Side-chain requirements of a minibinder against a Janibacter melonis SCP domain-containing protein

The target is an SCP domain-containing protein from Janibacter melonis, possibly represented here by a single domain, and the binder is an 85-residue minibinder.

Target sequence: MYGPATINWTMSSRARDTARAVIYDAKTCDKRGLVWRSTRDKTLLSLGLVTPSQAWATPDNRSGSPSYKRYADTVRALQTRPRTYRWNGATYSVWPRVAYDNTSGAWDEAVRSGLISRSDARQMQSSFGYYVGYRVYVTDGGRLAYAFAGE

Starting binder sequence: MEELTEEQKKQFKEFKKQLKEILKKALKAPKKERHKYFNELYFLYGDYLIENVGNAEPATEIGKNIKEILKNADKIEEFLKKLDK

This is the structural model for those sequences.
Amino acid sequence: MYGPATINWTMSSRARDTARAVIYDAKTCDKRGLVWRSTRDKTLLSLGLVTPSQAWATPDNRSGSPSYKRYADTVRALQTRPRTYRWNGATYSVWPRVAYDNTSGAWDEAVRSGLISRSDARQMQSSFGYYVGYRVYVTDGGRLAYAFAGE
Amino acid sequence: MEELTEEQKKQFKEFKKQLKEILKKALKAPKKERHKYFNELYFLYGDYLIENVGNAEPATEIGKNIKEILKNADKIEEFLKKLDK
């Protein structure tokens, strides 16, 4: 079984199990597994109307486009250090931590993971002052709550 | 084509009220701290969608405005005006 590269040992066993399952499915491009979990968990996959089948769609042909980008970014995010966050009585693990920790170390980690280039990081910092890239959230109960690309 | 029930209308009104409260806090916050409130918008939006799957159409426009604000925080006041209509 593939494990995430980075797990916070204060995470619940359910959240760790979900992170391990999701990164494995993403690494193996297991659309069926990701659609099943996203449907069961009612994962927020976009700020628009997007079904799990649409969000995890595989390439339609041999275009060579970044149509597997969400799969790759899921792996990259889950290999960063997570941060714990509480909201509305629920506890979340959030990858990458730069989504909340606006520090140079957190930005460097997102760049090293490949989620963003150094150039993109500089542009986000100068233009917005904060991270707007891909992120993954898992609850302490093990629900895949959020897996959204900020583009 | 389905019309919203009175309960769905009430839930959407409460959702917009909470959204406005978070946006007002984001507007008053220093720029480097606004991302915390944008993260609250994500959670509020996600919770609403989970509880209101059949009421997703009004929320689609909200999601578009949230994406716009992430890229241009100057649009917060414009979004607030849209929520008051």
């Amino acid at each position: 079984m593939y494990g995430p590269a980075t797990i916070n040992w204060t995470m619940s066993s359910r959240a760790r199990d979900t992170a391990r399952a999701v990164i494995y499915d993403a690494k193996t491009c297991d659309k069926r597994g990701l659609v099943w979990r996203s449907t069961r968990d009612k994962t927020l996959l976009s700020l628009g109307l997007v079904t799990p089948s649409q969000a995890w769609a595989t390439p339609d042909n041999r275009s060579g486009s970044p149509s597997y980008k969400r799969y790759a970014d899921t792996v990259r995010a889950l290999q960063t250090r997570p941060r714990t966050y509480r909201w509305n009585g629920a506890t979340y693990s959030v990858w990458p931590r730069v989504a909340y920790d606006n520090t140079s170390g957190a930005w460097d980690e997102a760049v090293r993971s490949g989620l963003i280039s150094r150039s993109d990081a500089r542009q986000m910092q100068s233009s917005f002052g904060y991270y707007v890239g891909y992120r993954v959230y898992v609850t302490d109960g093990g629900r895949l709550a959020y897996a959204f690309a900020g583009e | 084509m389905e019309e919203l029930t009175e309960e769905q209308k009430k839930q959407f009104k409460e959702f917009k009220k909470q959204l406005k409260e978070i946006l007002k806090k984001a507007l008053k916050a220093p720029k480097k701290e606004r991302h915390k409130y944008f993260n609250e918008l994500y959670f509020l939006y996600g919770d609403y969608l989970i509880e209101n799957v059949g009421n997703a159409e009004p929320a689609t426009e909200i999601g578009k405005n949230i994406k716009e604000i992430l890229k241009n925080a100057d649009k917060i006041e414009e979004f607030l005006k849209k929520l008051d209509k």

All structures and outcomes that follow come from a structural model and, though plausible, are unverified by experiment.

The starting design meets the target through its second and third helices. On helix 2, Phe43 sits among target Tyr85, Trp87, Tyr92 and Tyr137, Tyr42 lies against target Leu47, Arg135 and Phe148, and His35, Asn39 and Tyr45 hydrogen-bond to the target backbone. Helix 3 reaches target Leu47, Leu49, Phe128, Tyr130 and Glu151.

Each variant is compared with its parent, the best design so far, and replaces it only by improving on it. Residues belong to the binder unless marked as the target's.

1. The mutation p.Ile50Tyr replaces a helix 2 residue that rests against target Lys42. The variant is predicted to outperform the starting design and becomes the parent. Tyr50 keeps that contact and adds target Arg143, while Val53 also meets target Lys42. An aromatic ring probably suits these long, positively charged side chains.

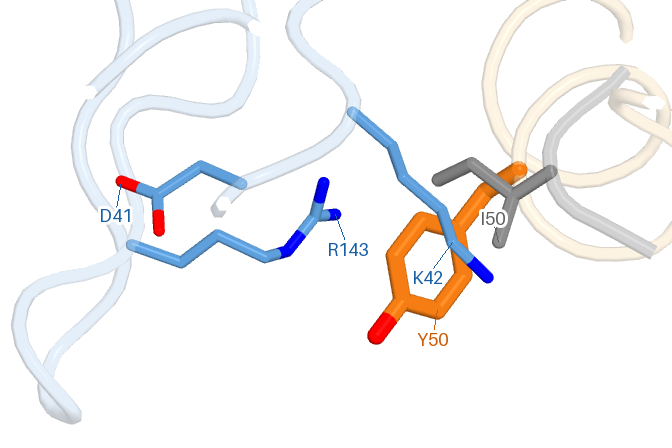
The site of p.Ile50Tyr, with the old side chain in gray, the new one in orange, and target Asp41, Lys42 and Arg143 in blue. The close-ups each come from a single predicted structure, whose polar contacts are dashed; the description keeps to bonds found in a majority of the models.

2. In p.Tyr45Phe, a hydroxyl is removed from a helix 2 residue that contacts target Leu44 and Leu47 and hydrogen-bonds to the latter's backbone. With this mutation, the binder is predicted to bind worse. Phe45 only grazes target Leu47, suggesting that the hydroxyl anchors the ring against this loop.

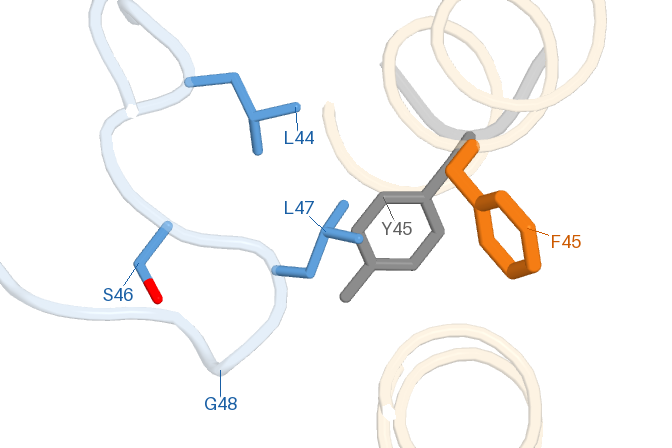
The site of p.Tyr45Phe, with target Leu44, Ser46, Leu47 and Gly48.

3. The pair p.Lys67Arg/p.Leu70Gly alters helix 3, where Lys67 touches target Leu47, and Leu70 touches target Gly150 and makes a backbone hydrogen bond to target Tyr130. Together the mutations are predicted to help binding, and both are carried forward. Arg67 now spans target Leu47 and Glu151, and Gly70 retains the backbone bond. Arginine's reach toward the acidic residue may explain the gain, but neither mutation is tested alone.

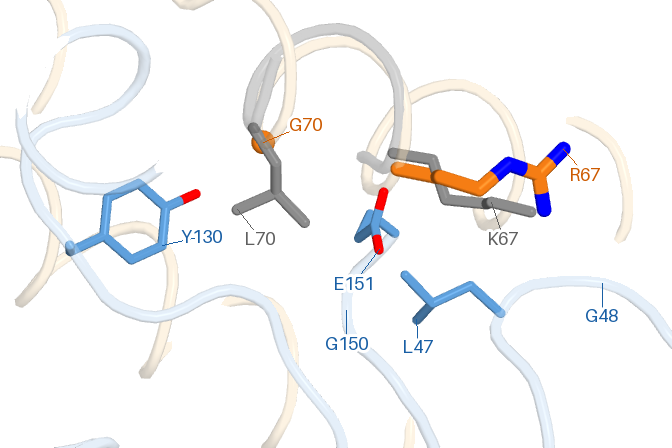
The sites of p.Lys67Arg/p.Leu70Gly, with target Leu47, Tyr130, Gly150 and Glu151.

4. In p.Gly46Asn/p.Glu57Arg, Gly46 of helix 2 lies just within reach of target Leu44 and Tyr146, whereas Glu57 of helix 3 has no lasting target contact. The variant is predicted to underperform the parent by a wide margin. Asn46 hydrogen-bonds to the backbone of target Lys42, but the binder shifts and Tyr42 leaves target Arg135 and Phe148. Since Arg57 remains unengaged, crowding at position 46 is a plausible cause.

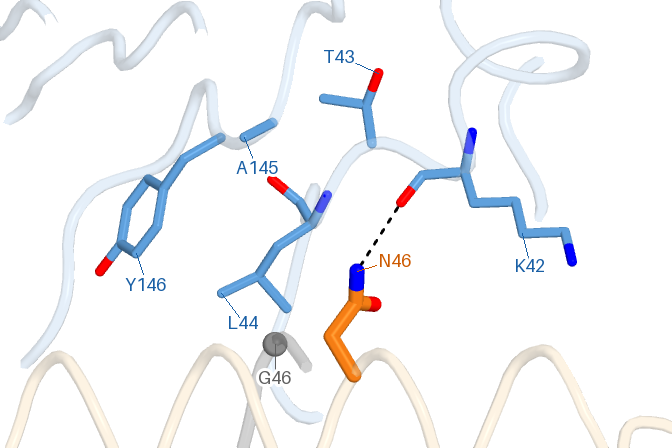
The site of p.Gly46Asn, with target Lys42, Thr43, Leu44, Ala145 and Tyr146.

5. The variant p.Phe43Tyr/p.Asp47Leu changes two helix 2 residues: Phe43, surrounded by target Trp87 and five target tyrosines, and Asp47, which hydrogen-bonds to that tryptophan. Given these mutations, the binder is expected to bind much worse. Both new residues merely brush target Arg143. The aromatic pocket may not accommodate a hydroxyl, and leucine cannot replace the hydrogen bond, so either could be responsible.

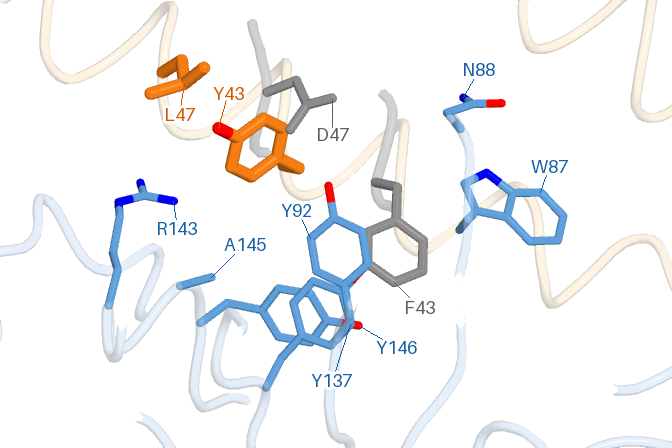
The sites of p.Phe43Tyr/p.Asp47Leu, with target Trp87, Tyr92, Tyr137, Arg143 and Tyr146.

6. In p.Glu40Ser/p.Val53Ile, Glu40 of helix 2 lies against target Trp87, and the loop residue Val53 against target Lys42. The pair is predicted to hinder binding severely. Ser40 gains a hydrogen bond to target Trp87, but Ile53 has no stable contact, and Phe43 loses target Tyr85 and its backbone bond to target Tyr146. The new bond apparently cannot offset these losses.

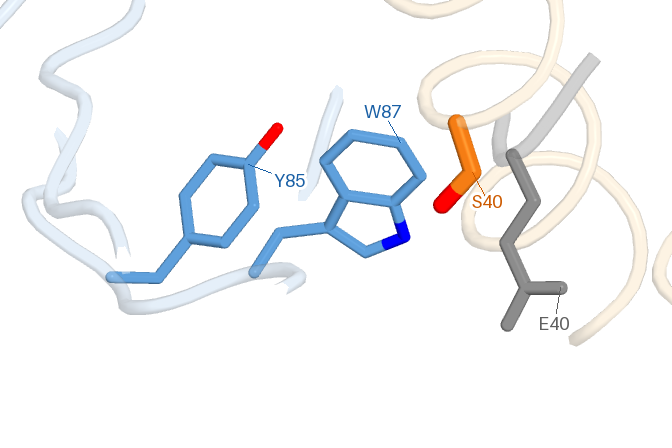
The site of p.Glu40Ser, with target Tyr85 and Trp87.

7. The mutation p.Glu40Asp shortens the same neighbour of target Trp87 while preserving its charge. In the model, the variant underperforms the parent. Asp40 still touches the tryptophan and adds a hydrogen bond to target Tyr85, so its contacts do not explain the decline. Glutamate's length and greater helix propensity may matter.

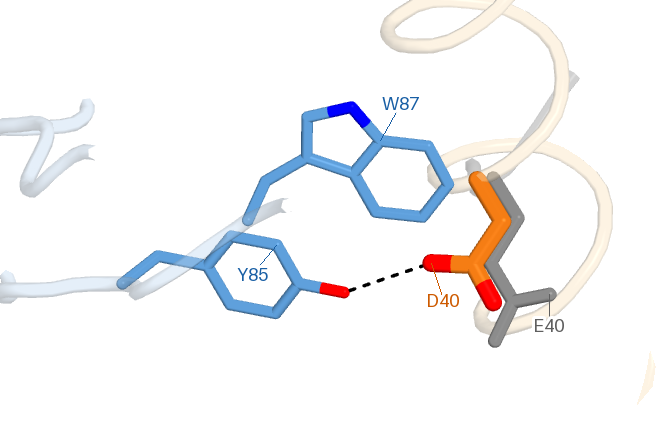
The site of p.Glu40Asp, with target Tyr85 and Trp87.

8. With p.Asn39Leu, helix 2 exchanges an amide that hydrogen-bonds to the backbone of target Ala99 and rests on target Tyr100. Binding is expected to be far weaker. Leu39 contacts target Tyr100 and Tyr137 but cannot form the bond. Although similar in size, it probably leaves a polar backbone group without a partner.

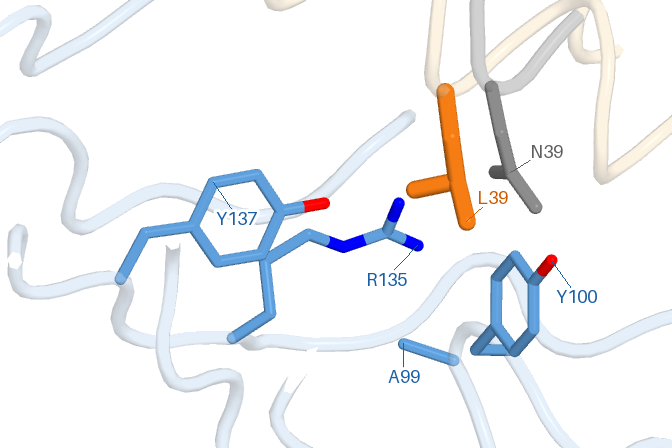
The site of p.Asn39Leu, with target Ala99, Tyr100, Arg135 and Tyr137.

9. The pair p.Tyr45Ile/p.Arg67Val replaces two residues that share target Leu47, with Tyr45 bonding to its backbone and Arg67 extending to target Glu151. It is predicted to hinder binding greatly. Ile45 scarcely reaches the leucine, while Val67 keeps both neighbours without offering a charge. The lost hydroxyl probably contributes, as in variant 2.

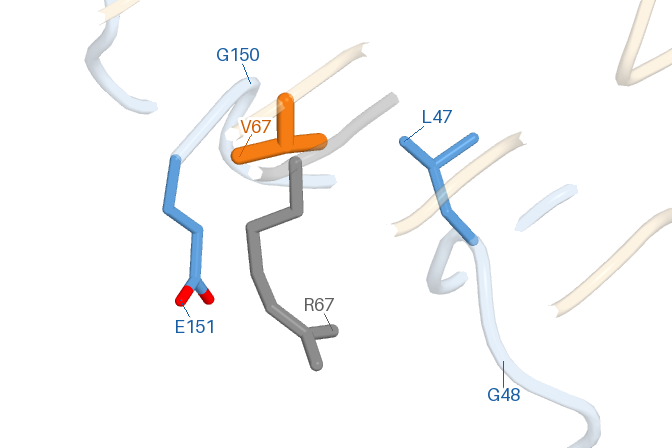
The site of p.Arg67Val, with target Leu47, Gly48, Gly150 and Glu151.

10. In p.Tyr42Trp/p.Glu57Asn, Tyr42 lies against target Leu47, Arg135 and Phe148, and Glu57 makes no persistent contact. The variant is predicted to fall short of the parent. Trp42 trades target Arg135 for target Gly150 and a backbone bond to target Tyr146, while Asn57 stays free. The larger ring may fit less well, though the contacts give no clear explanation.

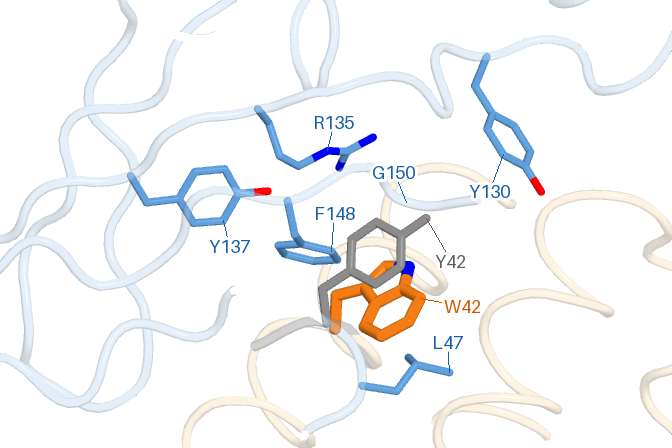
The site of p.Tyr42Trp, with target Leu47, Arg135, Phe148 and Gly150.

11. The variant p.Gly63Ala/p.Arg67His alters helix 3, where Gly63 skims target Leu47 and Arg67 bridges it and target Glu151. It is predicted to bind far worse. Ala63 adds no contact, His67 keeps only the glutamate, and Tyr45 loses its hydrogen bond to the target backbone. Either the added methyl or the shorter, largely neutral histidine could unsettle the fit around target Leu47.

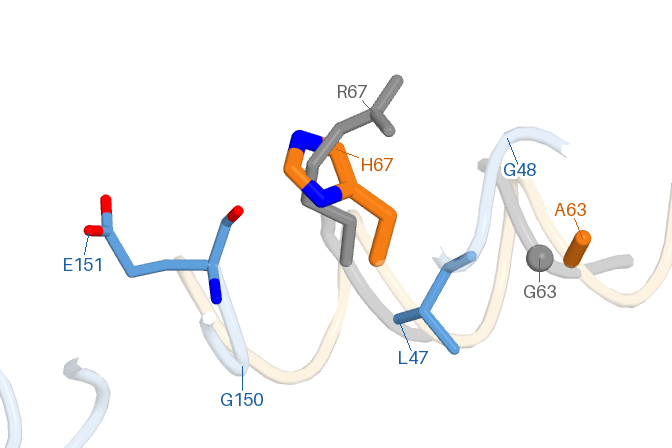
The sites of p.Gly63Ala/p.Arg67His, with target Leu47, Gly48, Gly150 and Glu151.

12. The pair p.Phe38Tyr/p.Leu44Trp enlarges two helix 2 residues, which contact target Tyr130 and Trp87 respectively. The computed effect is to hinder binding. Both keep their partners, but Glu40 leaves target Trp87 and Asp47 loses its hydrogen bond to it. Added bulk at position 44 may disturb these neighbours.

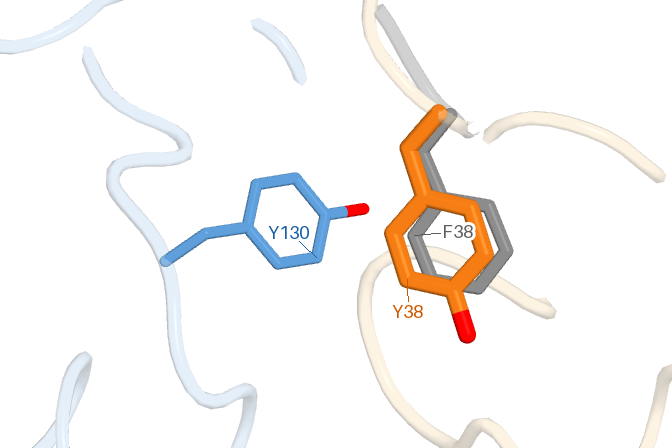
The site of p.Phe38Tyr, with target Tyr130.

13. In p.Val53Thr/p.Ala56Ser, hydroxyls are introduced where Val53 meets target Lys42 and where Ala56, on helix 3, lightly touches target Leu49. The variant is predicted to underperform the parent. Neither new residue holds a contact, which suggests that small nonpolar groups better suit this edge of the interface.

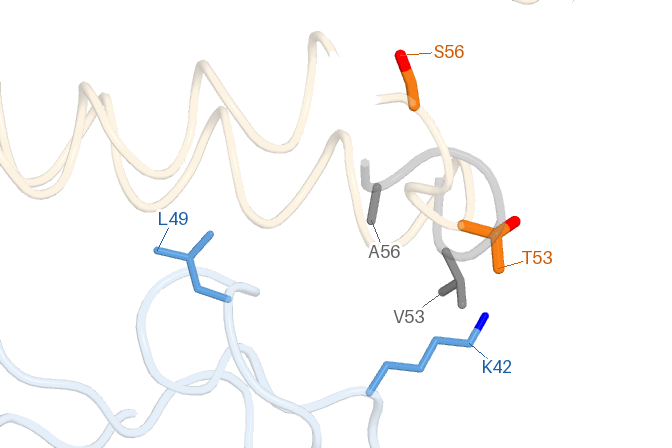
The sites of p.Val53Thr/p.Ala56Ser, with target Lys42 and Leu49.

14. The pair p.Tyr45Ile/p.Arg67Leu again replaces the tyrosine bonded to target Leu47 and the arginine beside target Glu151. Much weaker binding is expected. Leu67 touches target Leu47, Gly150 and Glu151, but Ile45 remains nearly detached. Hydrophobic packing at 67 seems unable to compensate for the missing hydroxyl and charge, whose effects are not separated here.

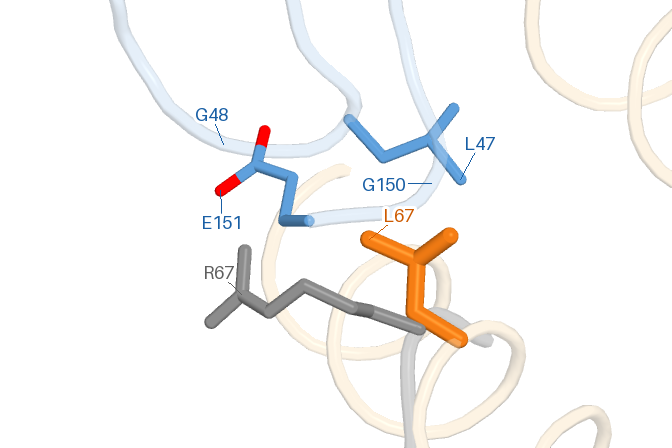
The site of p.Arg67Leu, with target Leu47, Gly48, Gly150 and Glu151.

15. The variant p.Phe43Val/p.Asp47Tyr replaces the occupant of the aromatic pocket and the aspartate bonded to target Trp87. It is predicted to hinder binding severely. The model cannot place the binder reliably, so no new contacts can be assigned. Valine would presumably underfill the pocket, and tyrosine might crowd its rim.

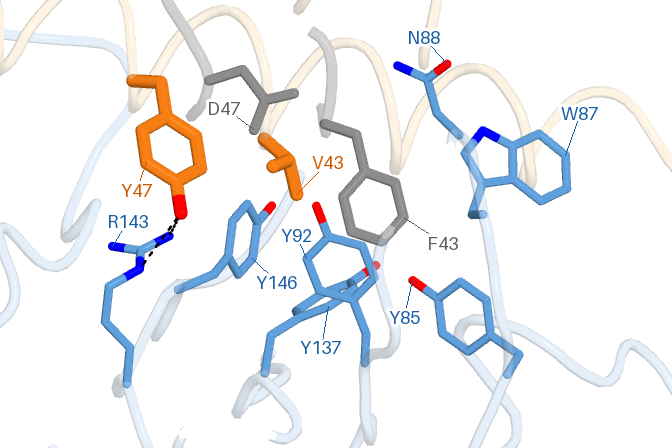
The sites of p.Phe43Val/p.Asp47Tyr, with target Tyr85, Trp87, Tyr92, Tyr137 and Tyr146.

16. In p.Glu40Pro/p.Lys71Arg, Glu40 contacts target Trp87, and Lys71 of helix 3 contacts target Glu151. The variant is predicted to fall far below the parent, and its position on the target is uncertain. Proline probably distorts helix 2, although the more conservative change at 71 cannot be excluded as a cause.

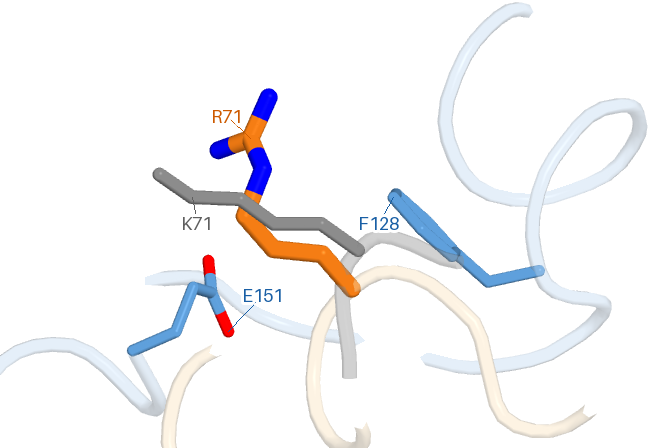
The site of p.Lys71Arg, with target Phe128 and Glu151.

17. The pair p.Thr60Lys/p.Gly70Val alters helix 3, where Thr60 only grazes target Leu47 and Leu49, and Gly70 makes a backbone bond to target Tyr130. This binder is expected to bind far better, and both mutations are retained. Lys60 lies against target Leu49, and Val70 keeps the bond while contacting target Glu151. Arg67 and Tyr42 gain hydrogen bonds to the backbone of target Glu151 and Gly150 respectively. Closer packing at both sites may seat the helix better, but the credit cannot be divided.

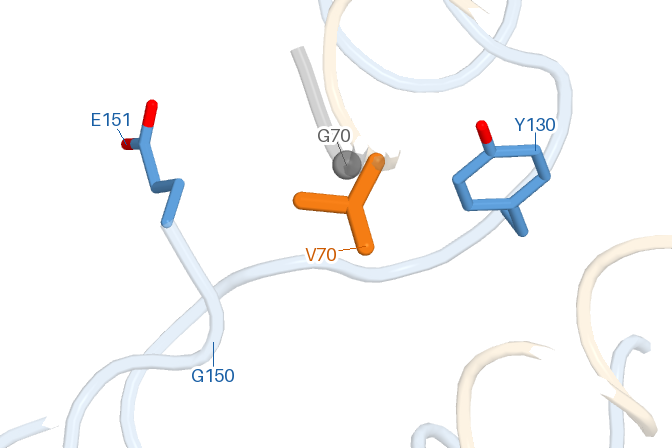
The site of p.Gly70Val, with target Tyr130, Gly150 and Glu151.

Variant 17 is the best design overall. It carries p.Ile50Tyr/p.Thr60Lys/p.Lys67Arg/p.Leu70Val relative to the start, is predicted to bind far better, and has a confidently modelled interface.

Final binder sequence: MEELTEEQKKQFKEFKKQLKEILKKALKAPKKERHKYFNELYFLYGDYLYENVGNAEPAKEIGKNIREIVKNADKIEEFLKKLDK

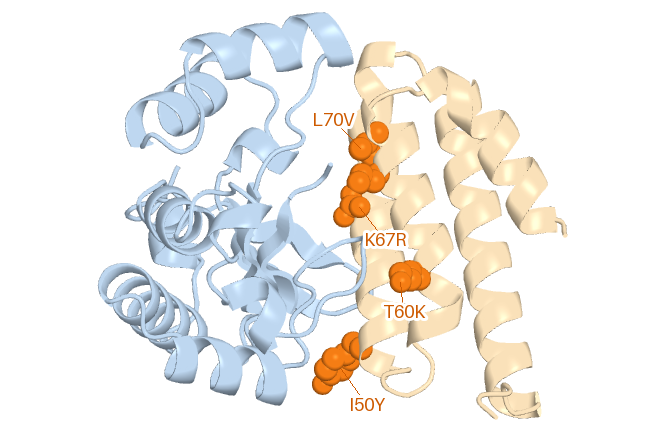
The final complex, with the target in pale blue, the binder in pale orange, and side chains that differ from the start as orange spheres.

For this target, the predictions favor a helix 2 that places Phe43 in the aromatic pocket and Tyr42 against target Leu47 and Phe148, with Glu40, Leu44 and Asp47 around target Trp87. They favor side chains that bond to the target backbone, an amide at 39 and a tyrosine at 45, and an aromatic ring at 50 beside target Lys42 and Arg143. On helix 3, the preferred combination is a long side chain at 60 against target Leu49, with arginine at 67 and valine at 70 beside target Glu151.

The predictions disfavor removing the polar groups at 39 and 45 or shortening Glu40. Less certainly, because these mutations come in pairs, they disfavor replacing Phe43, Asp47 or Arg67, adding bulk at 42, 44, 46 or 63, making 53 and 56 polar, and putting proline in helix 2. A new hydrogen bond or contact does not by itself signal better predicted binding, particularly when existing ones are displaced.